A phenylalanine in a short helix near the amino terminus marks the binding site on the target, a PRC-barrel domain-containing protein from Bacilli. The site also includes nonpolar strand residues and an acidic loop, and the design set against it is a helical minibinder of 74 residues.

Target sequence: MRFSDIQRKEIIEAGNGRFLGFVLDAVLSEETGLIEAFVVSEPKRFFQFSQSDNDTMKIRIEDILVVGKDVILVKAR

Starting design: MSAAENFADAIQKIANPGGSLSDEKRAVLAQMFTDYMTRLKEIRANNSDPKEAYRQEKELKKRLLDMALEFLDQ

Backbone model:
């Protein structure tokens, strides 16, 4: 699989089934080698956010529960 | 653990979060990260334009992630 395949998967919060968005990028630490987080876009806002509101969220890698074909399931925080 | 070993484990967790990683595959992934860090330092050393360095660094990171994830498909 490629990183673009990960970017196409829906990020779903466990417990409530909430759709959190799609992966934009990964935060890779040069000092530790850890992939600390995925940077995830918040879906509701892009219809209105050509107006400079570019909020994203970070999903820590240790919070990933399942990487499925169409869905990445993450634990709630 | 070393940064290269941490990277190998992180890639395995993304690709197969319940699986294990053989010592041979771990070594290959660790080498990919080591080569990445070497190339990253070269980009920074050889570029006076921060915008171009940033672009090259982002592309290098994407190539590392693609290569590592594709390797685990085998």
């Amino acid at each position: 699989m490629r990183f673009s395949d990960i970017q196409r998967k829906e990020i779903i919060e466990a417990g409530n089934g909430r759709f959190l968005g799609f992966v934009l990028d990964a935060v890779l630490s040069e000092e530790t080698g850890l992939i600390e987080a995925f940077v995830v876009s918040e879906p509701k806002r892009f219809f209105q956010f050509s107006q400079s509101d570019n909020d994203t969220m970070k999903i820590r890698i240790e919070d990933i529960l399942v990487v499925g074909k169409d869905v990445i399931l993450v634990k709630a925080r | 653990m070393s940064a290269a070993e941490n990277f190998a484990d992180a890639i395995q967790k993304i690709a197969n979060p319940g699986g294990s990683l053989s010592d041979e595959k771990r070594a290959v992934l660790a080498q990919m990260f080591t080569d990445y860090m070497t190339r990253l330092k070269e980009i920074r050393a050889n570029n006076s334009d921060p915008k171009e360095a940033y672009r090259q660094e982002k592309e290098l990171k994407k190539r590392l992630l693609d290569m590592a994830l594709e390797f685990l498909d085998q």

Every structure and outcome here is a model's prediction, and none is measured at the bench. Each step makes one replacement in the template, the best binder so far, and only an improvement is carried forward.

## Step 1: position 61

With K to L at position 61, predicted affinity falls. From helix 3, the lysine forms a salt bridge with target D25, hydrogen-bonds to the backbone of A26 and rests against L28. Leucine keeps only the L28 contact. Binder K58 now pairs with D25, but apparently cannot make up for the lost polar interactions.

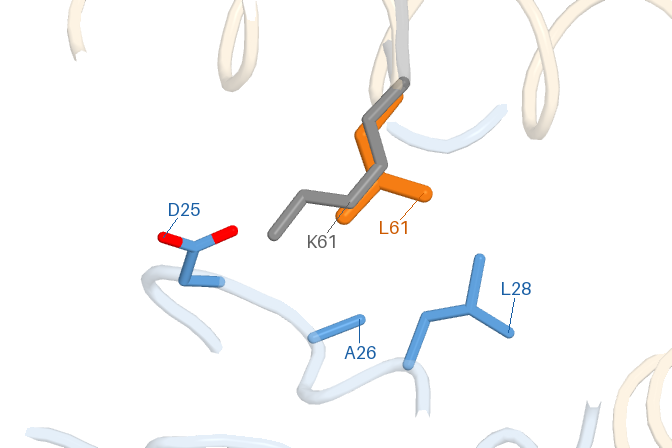
K (gray) to L (orange) at position 61, with target D25, A26 and L28 in blue. The close-ups each come from a single predicted structure, whose polar contacts are dashed; the description keeps to bonds found in a majority of the models.

## Step 2: position 41

K to R at position 41 leaves computed binding about the same. Neither side chain at this helix 2 position makes lasting contact with the target.

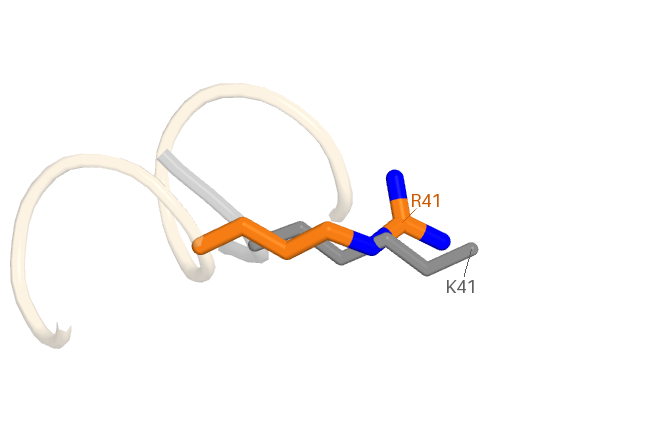
K to R at position 41, with no target residue near enough to draw.

## Step 3: position 66

D to W at position 66 underperforms in silico. The helix 3 aspartate lies against target R2 and hydrogen-bonds to the backbone of F3. Tryptophan is much bulkier and lacks the carboxylate, which may explain the loss, but the model cannot place this variant reliably, so its contacts are unknown.

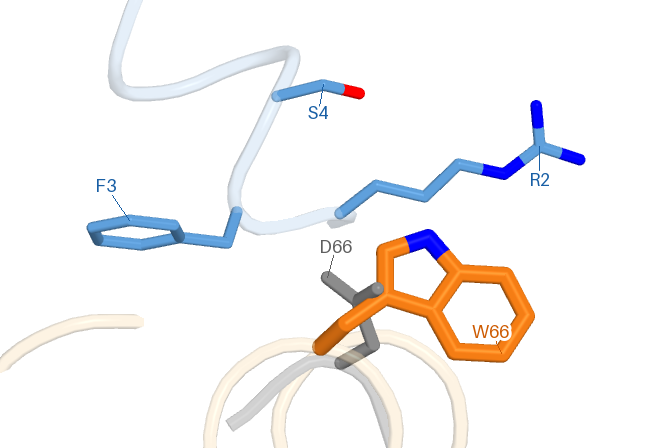
D to W at position 66, beside target R2, F3 and S4.

## Step 4: position 13

After K to Q at position 13, predicted affinity holds steady. The helix 1 lysine touches target I61 and E62, while glutamine reaches only I61, suggesting that the positive charge and the E62 contact add little.

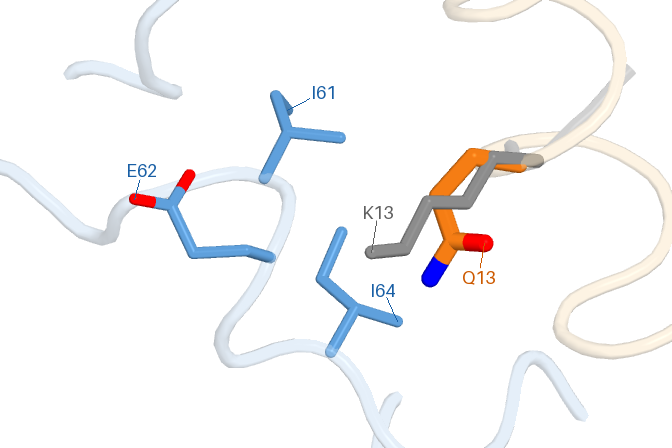
K to Q at position 13, near target I61, E62 and I64.

## Step 5: position 58

K to E at position 58 performs much like the template in silico. The helix 3 lysine only grazes target D25, and glutamate brings a like charge close to it. New contacts from binder I14, P17 and D73 may offset any repulsion.

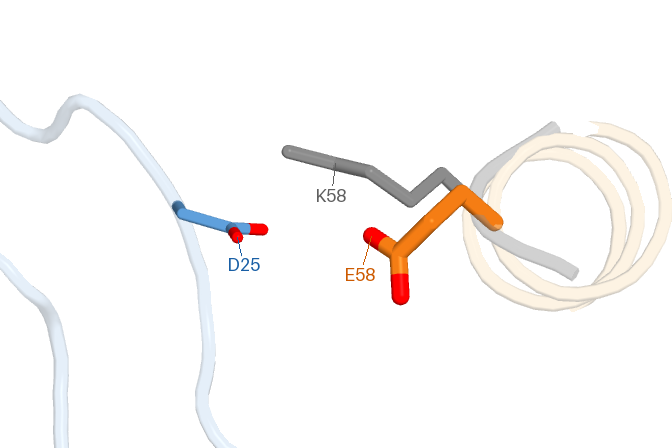
K to E at position 58, with target D25.

## Step 6: position 10

A to V at position 10 makes no clear difference to computed binding. Both residues sit against target I35 from helix 1. The larger valine finds no new partner, while binder K13 loses touch with target I61, and binder I14 with target F38.

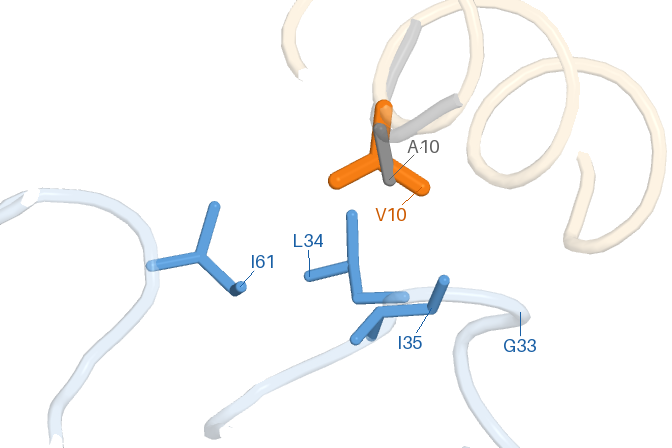
A to V at position 10, among target G33, L34, I35 and I61.

## Step 7: position 15

With A to E at position 15, the design is expected to bind about as well as before. Alanine in helix 1 just brushes target M1, and glutamate makes fuller contact without evident benefit.

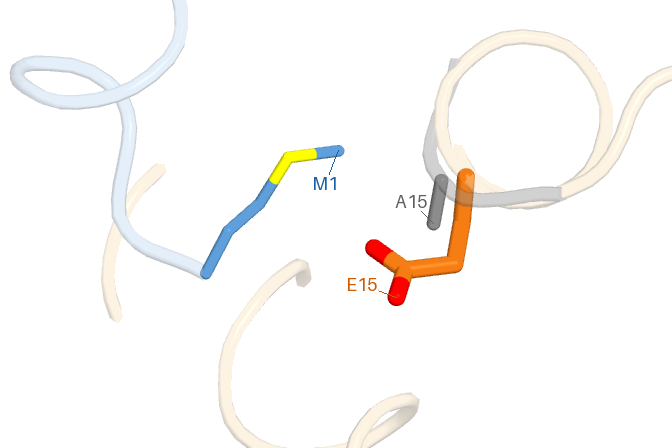
A to E at position 15, beside target M1.

## Step 8: position 40

L to D at position 40 makes the design less likely to bind, by the model. The helix 2 leucine lies along target E30. Aspartate puts a negative charge there instead, and binder E57 also ends up near E30, so repulsion is a plausible cause.

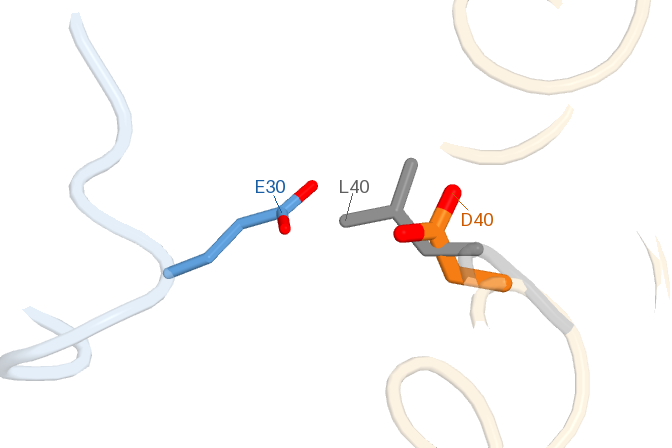
L to D at position 40, with target E30.

## Step 9: position 70

E to D at position 70 leaves predicted affinity essentially unchanged. The shorter acid in helix 3 gives up its contact and salt bridge with target R2. It keeps the backbone hydrogen bond to target M1 and adds another bond to that residue's backbone, which may compensate.

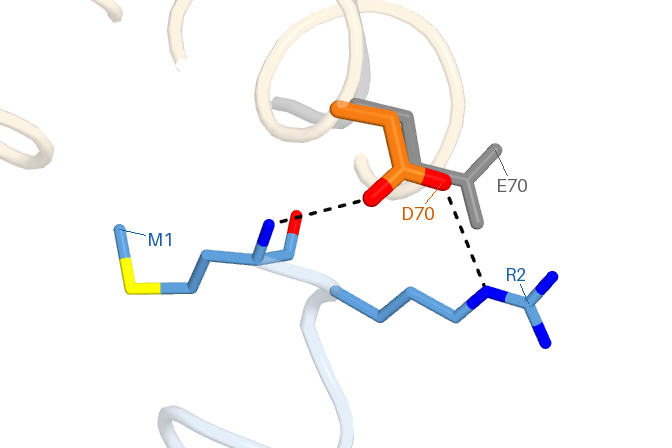
E to D at position 70, near target M1 and R2.

## Step 10: position 15

A to L at position 15 roughly matches the template in silico. Like glutamate, leucine turns a glancing contact with target M1 into a fuller one. Since neither helps, reaching M1 from here seems to matter little.

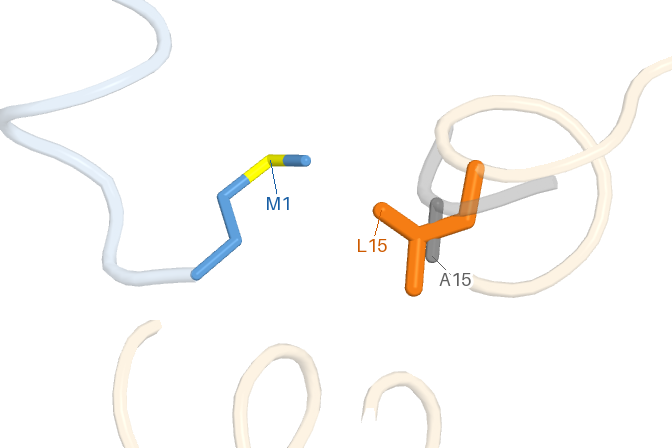
A to L at position 15, beside target M1.

## Step 11: position 7

With F to V at position 7, computed binding goes down sharply. The helix 1 phenylalanine presses against target L28, and its backbone hydrogen-bonds to that of G33. The variant has no dependable predicted placement, perhaps because valine is too small to fill the space the ring leaves.

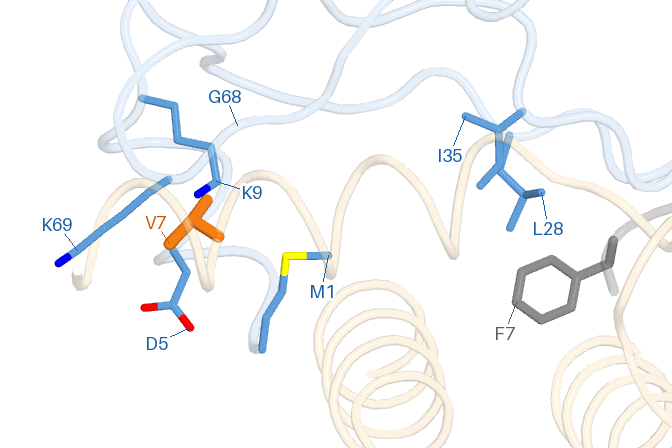
F to V at position 7, overlaid on the template's pose, with target residues including M1, L28 and I35.

## Step 12: position 69

L to F at position 69 outperforms the template in silico. The helix 3 leucine contacts target M1, F3 and I6, and phenylalanine keeps these while adding R2. The broader ring probably covers this largely nonpolar patch more fully. Among other shifts, binder D66 gains a hydrogen bond to the backbone of target S4, and binder K13 parts from target I61. F69 joins the template.

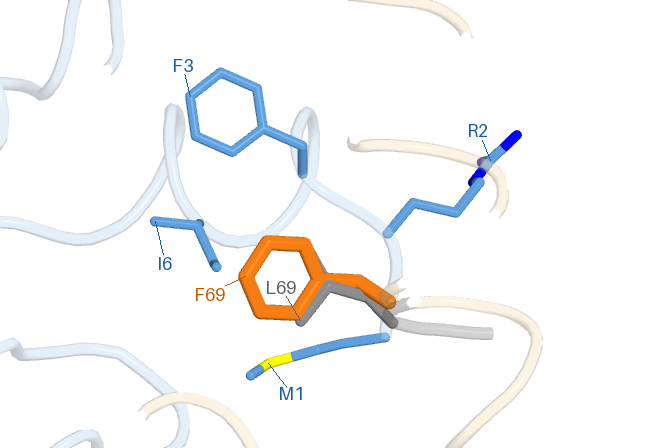
L to F at position 69, among target M1, R2, F3 and I6.

## Step 13: position 10

With A to S at position 10, predicted affinity rises. Serine preserves alanine's contact with target I35 and adds a hydrogen bond to its backbone. Valine brings no gain here on the earlier template, so the hydroxyl is a likelier cause than added size. S10 is carried forward with F69.

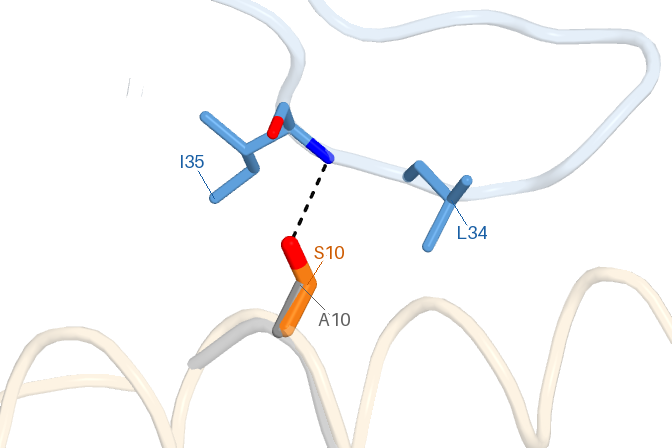
A to S at position 10, beside target L34 and I35.

## Step 14: position 3

A to V at position 3 leaves computed binding about level. At the start of helix 1, alanine touches target T32. Valine reaches E31 as well, but a nonpolar group may gain little from this polar loop.

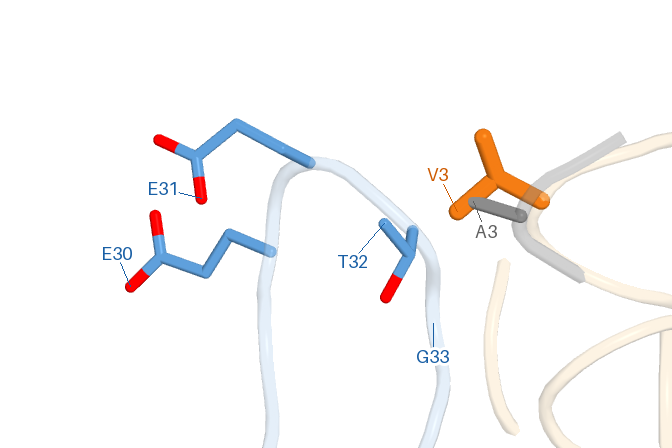
A to V at position 3, near target E30, E31, T32 and G33.

## Step 15: position 65

L to Q at position 65 is expected to give a much weaker binder. Both side chains meet target F3 from helix 3, but glutamine probably pays a price for burying a polar amide against the ring. Binder K61 also loses its contact with target L28, and binder D66 its hydrogen bond to target S4.

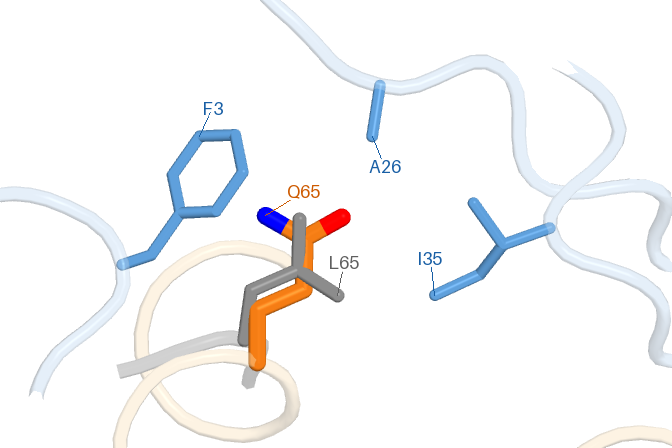
L to Q at position 65, with target F3, A26 and I35.

## Step 16: position 11

After I to R at position 11, predicted affinity falls steeply. The helix 1 isoleucine nestles against target I35, whereas arginine only skims I35 and M1. Although binder F7 and F69 now reach I35, a long charged side chain appears poorly suited to this nonpolar surface.

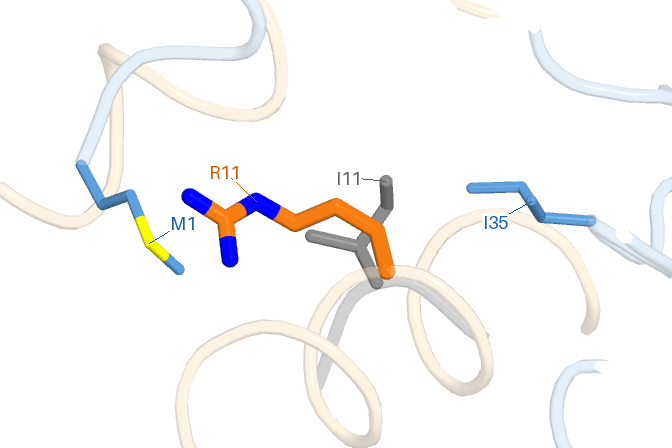
I to R at position 11, near target M1 and I35.

## Step 17: position 62

With K to F at position 62, computed binding goes up. The helix 3 lysine hardly reaches target S4 and Q7, while phenylalanine settles against F3 and D25, plausibly extending the nonpolar cover around the target's ring. Binder D66 also picks up contact with target R2. F62 is kept.

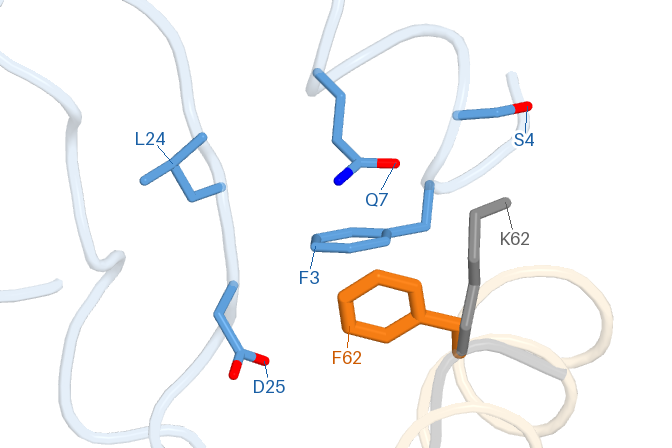
K to F at position 62, among target F3, S4, Q7, L24 and D25.

## What the predictions favor

The best design combines S10, F62 and F69, and is expected to be a far stronger binder than the starting design.

Final design: MSAAENFADSIQKIANPGGSLSDEKRAVLAQMFTDYMTRLKEIRANNSDPKEAYRQEKELKFRLLDMAFEFLDQ

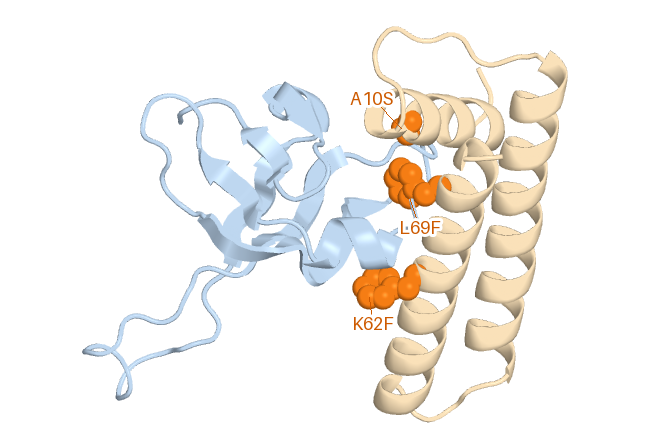
The final complex, with the target in pale blue, the binder in pale orange and the replaced side chains S10, F62 and F69 as orange spheres.

The predictions favor nonpolar cover over two parts of the target. Around target F3, helix 3 does best with leucine at position 65 and aromatic rings at 62 and 69. Against target L28 and I35, helix 1 does best with phenylalanine at position 7 and isoleucine at 11.

The favored polar side chains reach the target's backbone: binder S10 bonds to I35, D66 to F3 and S4, and K61 to A26, while also pairing with target D25. Binder positions 3, 13, 15, 41, 58 and 70 tolerate the replacements tried, without gain.

By the model, the changes most worth avoiding are a small side chain at position 7, a positive charge at 11 and a polar amide at 65. An acid at position 40 facing target E30, loss of the lysine at 61 and a bulky ring at 66 are also disfavored.